The binder covers a mixed surface on its target: a short β-strand, the nonpolar side of a helix, and neighbouring loops that carry several charged residues. The target is the cytotoxic translational repressor of a toxin-antitoxin stability system from Micrococcales, and the sequence shown may be one domain of it. All structures and binding effects described here are computed, and none is measured.

Target sequence: MAARARLRLTSLPGFDTDVYALPSPEARKMALDMLVLVRDGKVRGVALGEHVQTGDLSDCYKLYFDPDGSSKPRFRLVYRYTPDEVQAVALEAVAVGLRSQLDVYLRAAKRLGRS

Starting design, a minibinder of 94 residues: NLSEDEYDKDAPPRVIVSDGKEYIIRAYPSKTATVLRDGKVVLKSDKKGEKVVAEFPNLTITLELQANNDPNLKFDAIVRFVFDGKSYKTMIEN

Here is the predicted structure of the unmutated complex.
Amino acid sequence: MAARARLRLTSLPGFDTDVYALPSPEARKMALDMLVLVRDGKVRGVALGEHVQTGDLSDCYKLYFDPDGSSKPRFRLVYRYTPDEVQAVALEAVAVGLRSQLDVYLRAAKRLGRS
Amino acid sequence: NLSEDEYDKDAPPRVIVSDGKEYIIRAYPSKTATVLRDGKVVLKSDKKGEKVVAEFPNLTITLELQANNDPNLKFDAIVRFVFDGKSYKTMIEN
């Protein structure tokens, strides 16, 4: 069986700022660790959809994470495959931040020109 | 407004891949959560607040159903996994 080429890990402008805004070094590291797991096909998030308030995020996925310290994960990561999941050559980090209402989703939509 | 469209019920379930096997983690409207491997349930949680654990080669999975039963929120299954010696925590909504 032929080995599949590893996806590149890329990010949209602004994603680095999102990571630095996370409240602890542990949260920052886990955001990147989760991206590596997703890039390597070890974990898959949940597909997003289209919504009036966020626009079309149907090519994106969400994944909750928390390094430790709470029973419920505090953080939300949004990512996608480029150019698409079938022909993917890269995993693209779109937005990350606290899991509150729509904040991360709205940021993702703005960065992707969907809002 | 926010609707159930953002929580697409047809979205693919959470998948963890270890040693060439897929561990499919699902949360159900019946307030249960399961891990399936090779089409068989290998871990199930159906009591709120109970942590259930399964150990597999190079992967340990803990499921805990969300204790909060607010009908206006999607229910959650908290998933902790240890993979290659590192601990991770995520969550699945329904």

In the starting model, the binder's eighth strand runs alongside target Y64 and D66, while its seventh strand meets target L37, K42, V43 and K72. Each variant makes one edit to the reference, meaning the best design up to that point, and is compared with it.

## Variant 1: N69D

Taken alone, the N69D variant is predicted to bind the target more tightly than the starting design. Binder position 69 lies in a loop, and neither asparagine nor aspartate makes a lasting contact there. Elsewhere, binder K89 loses its backbone hydrogen bond with target D66. These contacts do not explain the gain. N69D is carried forward in the new reference.

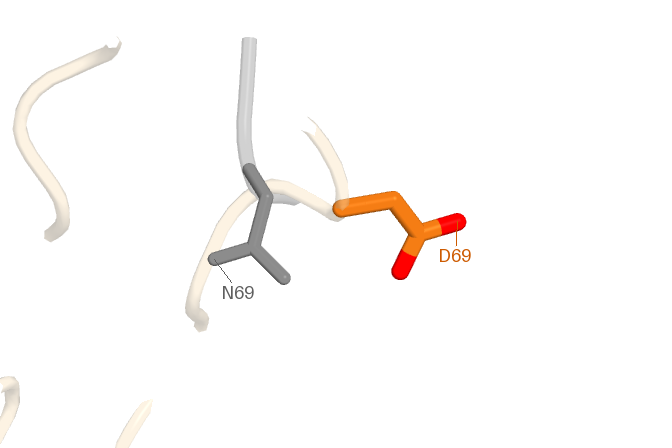
Binder edit N69D, with the old side chain in gray and the new in orange; target residues, blue in the close-ups, are too distant to be drawn here. Only one of the repeated predictions is pictured each time, with dashes for its possible hydrogen bonds; a bond that most other predictions lack is treated as absent in the text.

## Variant 2: M91I

The binder is changed by M91I, and what follows for predicted binding is a large impairment. In the reference, M91 on the eighth strand rests against target Y64, K72, P73 and R99. With isoleucine, the binder cannot be placed reliably on the target. A shorter side chain that branches next to the backbone probably cannot follow methionine's path among these residues. M91 is retained.

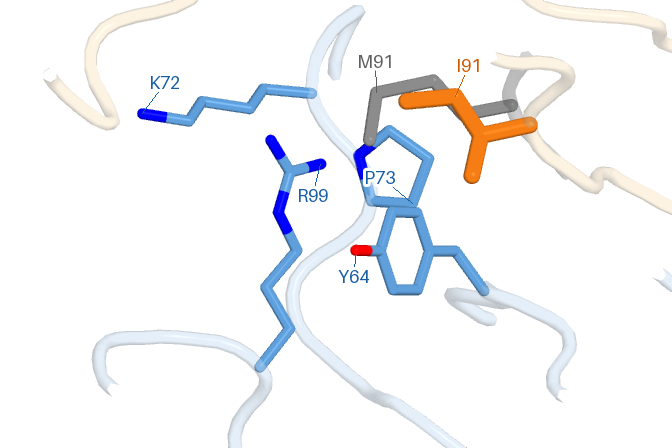
Binder edit M91I with target Y64, K72, P73 and R99.

## Variant 3: M91F

In the M91F variant, predicted recognition of the target is poorer than in the reference. Phenylalanine keeps the contacts with target Y64 and P73 but exchanges K72 and R99 for F65 and D66, and the binder shifts. Binder K89 gains a salt bridge to target D66 and a hydrogen bond to the S70 backbone. However, target K72 loses its salt bridge with binder D76 and its packing with binder Q66 and I78. The rigid ring seems to fit only at the expense of this cluster, and the edit is dropped.

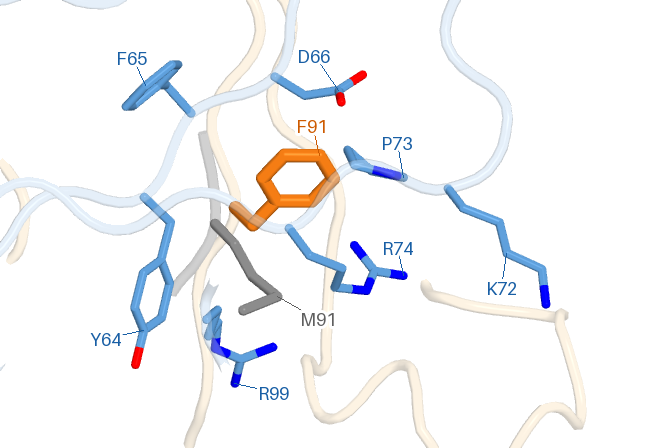
Binder edit M91F with target Y64, F65, D66, K72, P73, R74 and R99.

## Variant 4: T90I

Modelling indicates that T90I greatly weakens the interface with the target. Binder T90, on the eighth strand, forms a hydrogen bond to the backbone of target Y64, whereas the isoleucine variant yields no dependable model of the complex. Isoleucine preserves threonine's branching but lacks its hydroxyl, which suggests that the polar group matters, although added bulk may also contribute. The reference keeps T90.

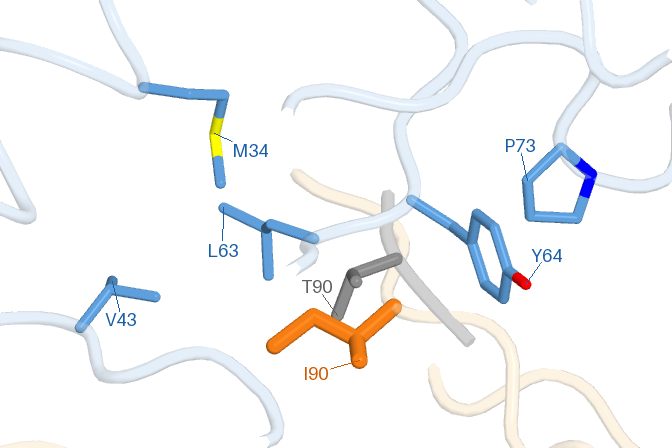
Binder edit T90I with target M34, V43, L63, Y64 and P73.

## Variant 5: M91L

On its own, M91L is expected to make the binder hold the target far less tightly than the reference does. Methionine's contacts with target Y64, K72, P73 and R99 give way to an uncertain placement of the whole binder. Leucine is nonpolar and close to methionine in size, so shape is the likelier problem: its fork may not fit where a slender chain does. The edit is not kept.

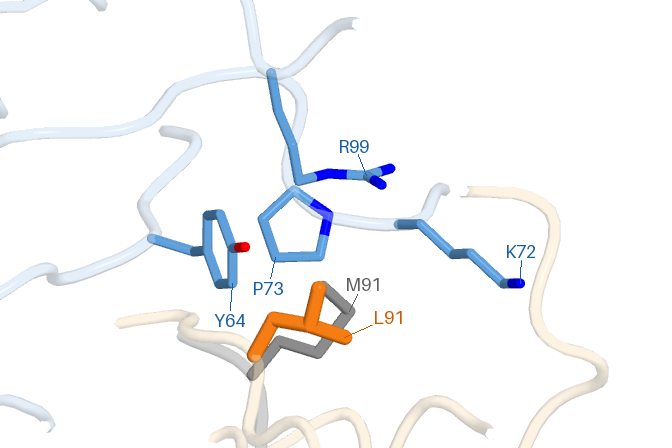
Binder edit M91L with target Y64, K72, P73 and R99.

## Variant 6: F81L

The binder receives F81L, and the computed result is a severe impairment of binding. F81, on the seventh strand, lies against target L37 in the helix and V43 in the adjoining loop. With leucine, no trustworthy binding arrangement emerges. The broad aromatic ring plausibly spans these two nonpolar residues in a way that the smaller side chain cannot. F81 stays.

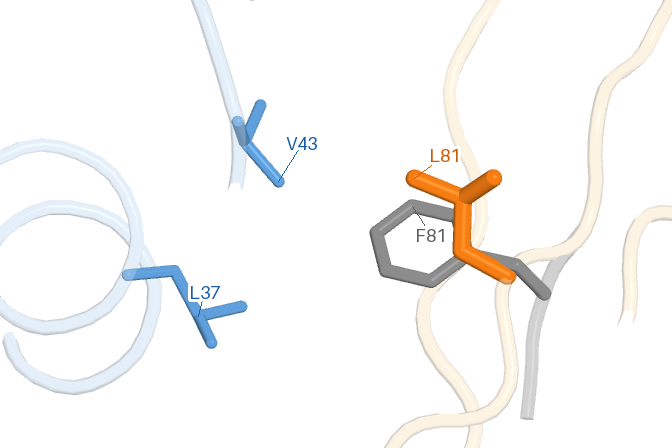
Binder edit F81L with target L37 and V43.

## Variant 7: R14L

In the R14L variant, modelled recognition of the target is greatly improved over the reference. Arginine at this position on the binder's first strand only grazes target R44 and V46. Leucine also makes light contact, but over a wider patch comprising target V43, R44, G45, V46 and L63. Binder P12 additionally settles against target A47, while binder Y88 loses contact with target M34.

Leucine probably suits this largely nonpolar patch better, and it also removes a positive charge from beside target R44. The variant does not separate these two effects. R14L joins N69D in the reference.

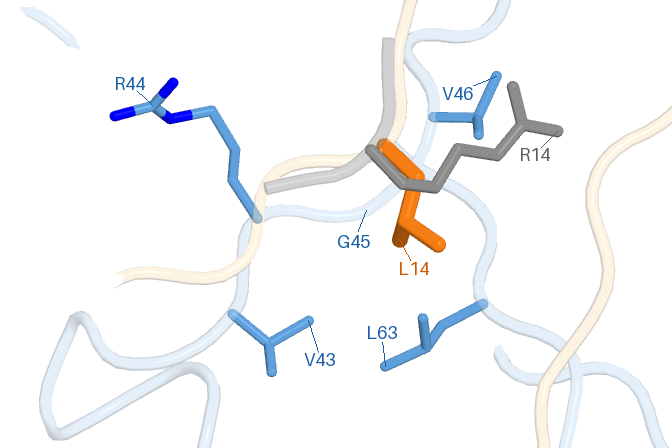
Binder edit R14L with target V43, R44, G45, V46 and L63.

## Variant 8: V15D

According to the model, V15D leaves the interface about as strong as before. Binder V15, on the first strand, pairs its backbone with that of target R44 and also leans against that residue. Aspartate preserves the backbone hydrogen bond and replaces the packing with a salt bridge. The new attraction may only repay the lost packing and the cost of stripping water from the charges. The reference is unchanged.

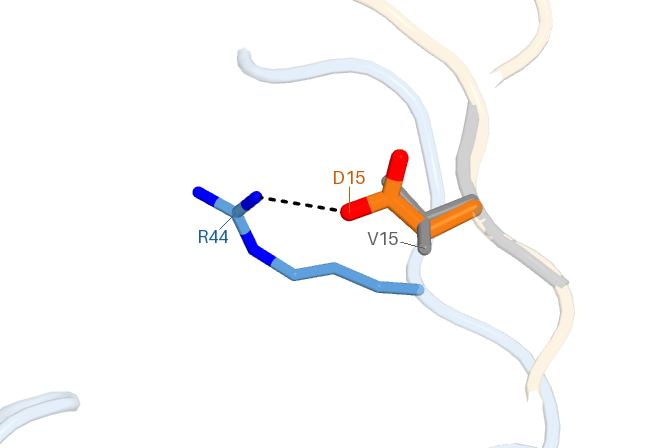
Binder edit V15D with target R44.

## Variant 9: F83L

Taken alone, the F83L variant is predicted to bind about as tightly as the reference. F83, on the binder's seventh strand, contacts target L37 and K42, whereas leucine reaches only K42. Binder M91 also loses contact with target R99. The ring appears more dispensable here than at position 81, perhaps because binder F81 and Y88 also cover target L37. The edit is not adopted.

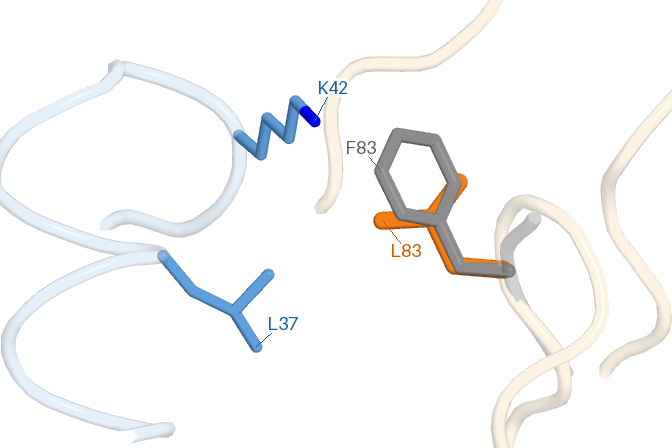
Binder edit F83L with target L37 and K42.

## Variant 10: A67E

The binder is altered by A67E, with no net effect on predicted binding. A67 sits in a binder loop without any persistent target contact, and glutamate just brushes target K72. The charges are complementary, but so marginal an encounter probably adds little, particularly as binder D76 already pairs with that lysine. A67 remains in the reference.

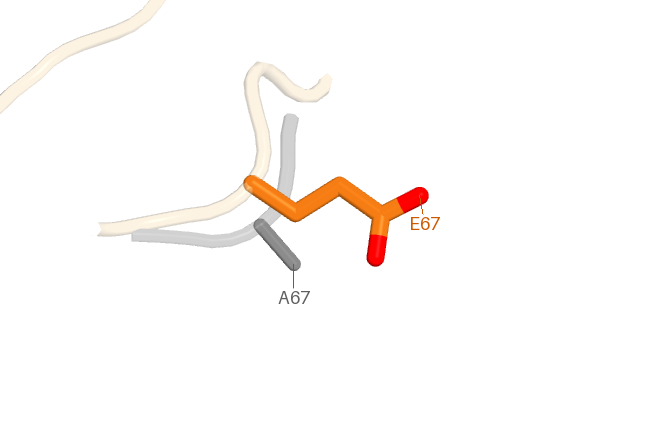
Binder edit A67E, with no target residue near enough to be drawn.

## Variant 11: T90F

In the T90F variant, computed recognition of the target is far poorer than in the reference. The hydrogen bond to the target Y64 backbone disappears, the ring lies against target M34, and the binder moves. Binder Y7 now meets target H51 and Y105, and binder D8 hydrogen-bonds to target Y64. In exchange, target K72 loses its salt bridge with binder D76 and its packing with I78, and binder F81 leaves target L37. Together with T90I, this suggests that the position needs a small hydrogen-bonding side chain. The edit is discarded.

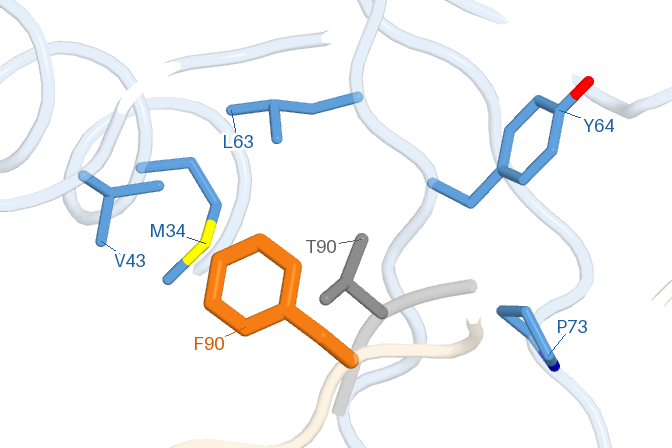
Binder edit T90F with target M34, V43, L63, Y64 and P73.

## Variant 12: K86E

Modelling suggests that K86E leaves the strength of the interface essentially intact. Binder K86, on the eighth strand, lies near the like-charged target K29 in the starting design but has no stable contact in the current reference. Glutamate makes none either, although binder K89 regains its backbone hydrogen bond with target D66. With no steady partner, the reversed charge probably counts for little. The reference stands.

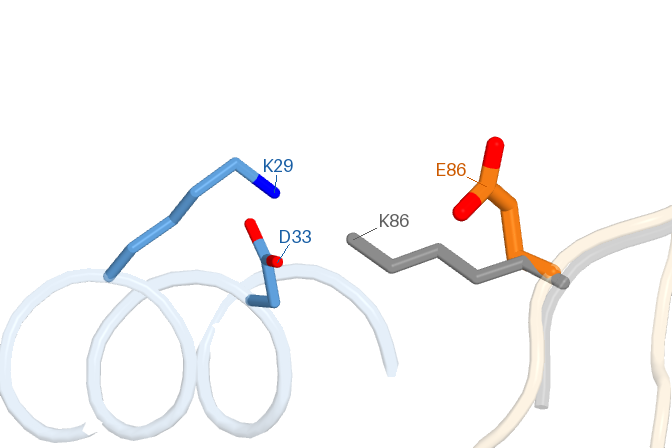
Binder edit K86E with target K29 and D33.

## Variant 13: I92F

By itself, I92F is expected to give much weaker binding than the reference. I92, on the binder's eighth strand, sits against target V46, and with phenylalanine the position of the binder becomes uncertain. Both side chains are nonpolar, so the larger ring may crowd the target loop, though there is no reliable structure to confirm this. I92 is kept.

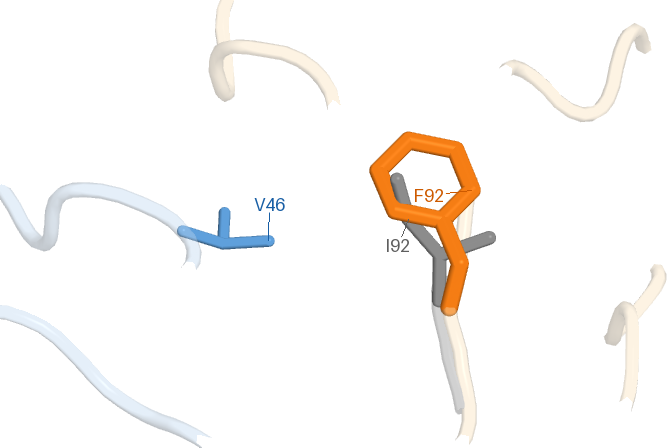
Binder edit I92F with target V46.

## Variant 14: K86R

The binder is changed by K86R, and predicted binding shows no net change. Where lysine has no lasting partner, arginine forms a salt bridge with target D33 but also approaches the positive target K29. Binder M91 loses its contact with target R99. Attraction and repulsion may roughly cancel, and the edit is not carried forward.

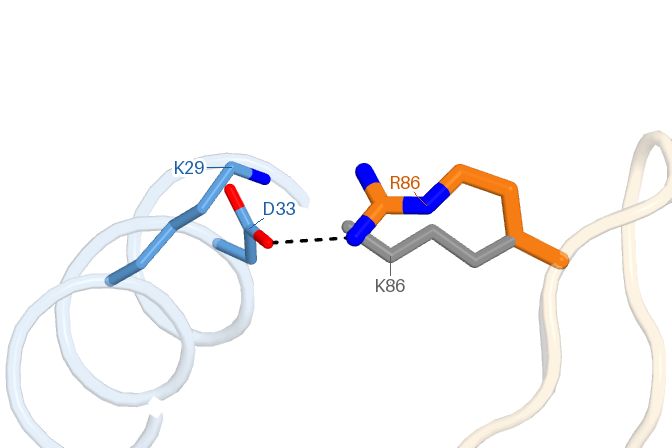
Binder edit K86R with target K29 and D33.

## Variant 15: M91Q

In the M91Q variant, predicted recognition of the target is about equal to that of the reference. Glutamine retains the packing against target Y64 and P73, gives up K72, and hydrogen-bonds to R99 instead of resting against it. Binder E93 gains a salt bridge with the same arginine.

Like methionine, glutamine is flexible and unbranched through its first two side-chain carbons. Set beside isoleucine, leucine and phenylalanine, it suggests that this site selects for shape more than for hydrophobicity. The reference keeps M91.

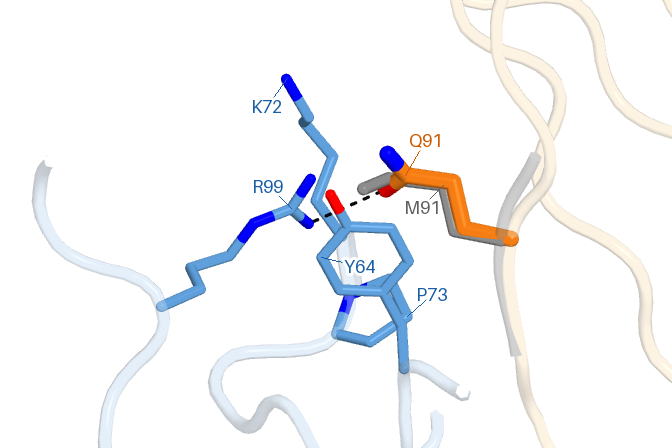
Binder edit M91Q with target Y64, K72, P73 and R99.

## Variant 16: I16D

The model indicates that I16D weakens the interface severely. I16, on the binder's first strand, has only a glancing contact with target K42, and aspartate has no steady one. The larger changes involve its neighbours. Binder V15 loses both its backbone hydrogen bond and its packing with target R44, and binder P13 takes over both. Binder P12 leaves target A47, while binder L14 moves against target V43. The strand thus seems to slip along the target, possibly because aspartate supports a β-strand less well than isoleucine. The edit is dropped.

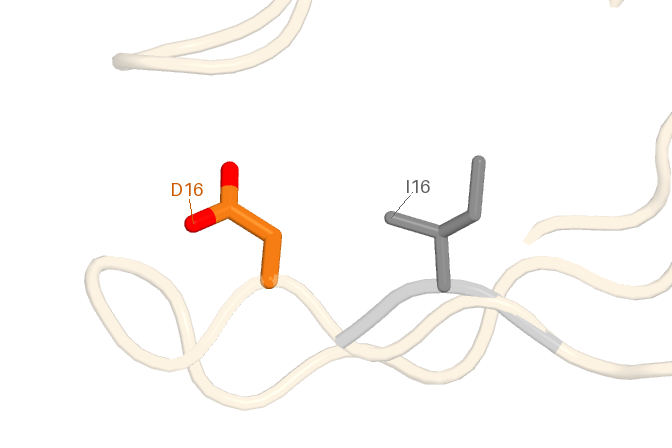
Binder edit I16D, with the old binder superimposed on the new pose and no target residue close enough to be drawn.

## Variant 17: K89T

Taken alone, the K89T variant is computed to bind about as tightly as the reference. Binder K89, on the eighth strand, hydrogen-bonds to the backbones of target D68 and S71 and lies against G69 and P73. Threonine keeps that packing and trades the hydrogen bonds for a backbone pairing with target D66, while binder M91 loses contact with target R99. The exchange appears roughly even, and the edit is not adopted.

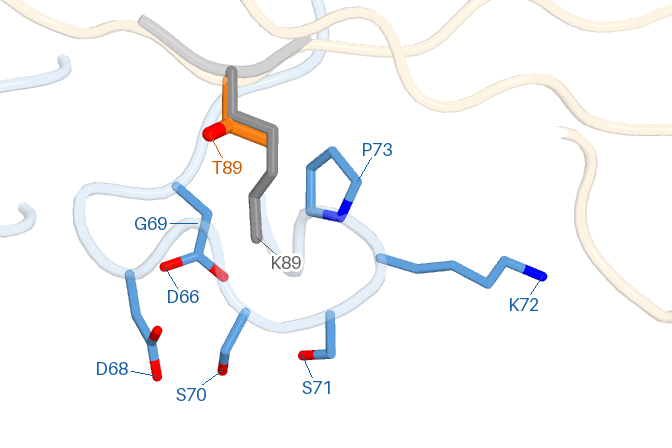
Binder edit K89T with target D66, D68, G69, S70, S71, K72 and P73.

## Final design and target preferences

The best design overall is N69D+R14L. It is predicted to bind far better than the starting design, and its interface is modelled with confidence.

Final sequence: NLSEDEYDKDAPPLVIVSDGKEYIIRAYPSKTATVLRDGKVVLKSDKKGEKVVAEFPNLTITLELQANDDPNLKFDAIVRFVFDGKSYKTMIEN

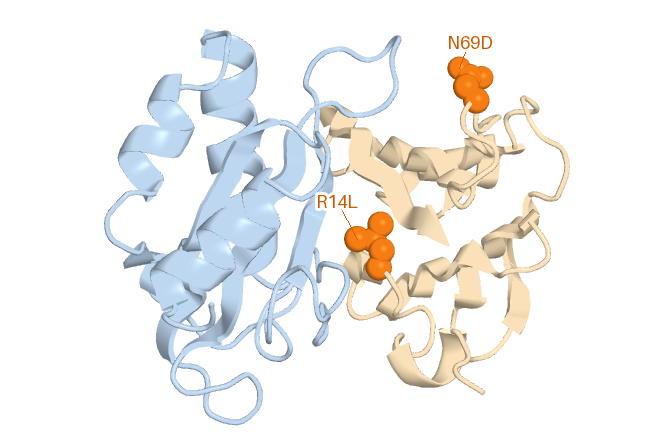
The final complex, with the target in pale blue, the binder in pale orange and the side chains changed by N69D+R14L as orange spheres.

The predictions favor an interface built on the binder's seventh and eighth strands. Position 90 calls for a small hydrogen-bonding side chain facing the target Y64 backbone, and position 91 for a slender, flexible methionine or glutamine against target Y64 and P73. Isoleucine at 92 suits target V46, and an aromatic ring at 81 suits target L37 and V43. Salt bridges from binder E22, D76 and E93 to target R44, K72 and K62, respectively, accompany this core, although no variant tests them directly.

On the binder's first strand, the models prefer leucine over arginine at 14 and isoleucine over aspartate at 16. Aspartate is favored at loop position 69 for reasons the contacts do not reveal. Binder positions 15, 67, 83, 86 and 89 tolerate the replacements tried, without predicted gain. The predictions argue against early branching or a ring at 91, larger nonpolar residues at 90, phenylalanine at 92, and exchanging the ring at 81 for leucine.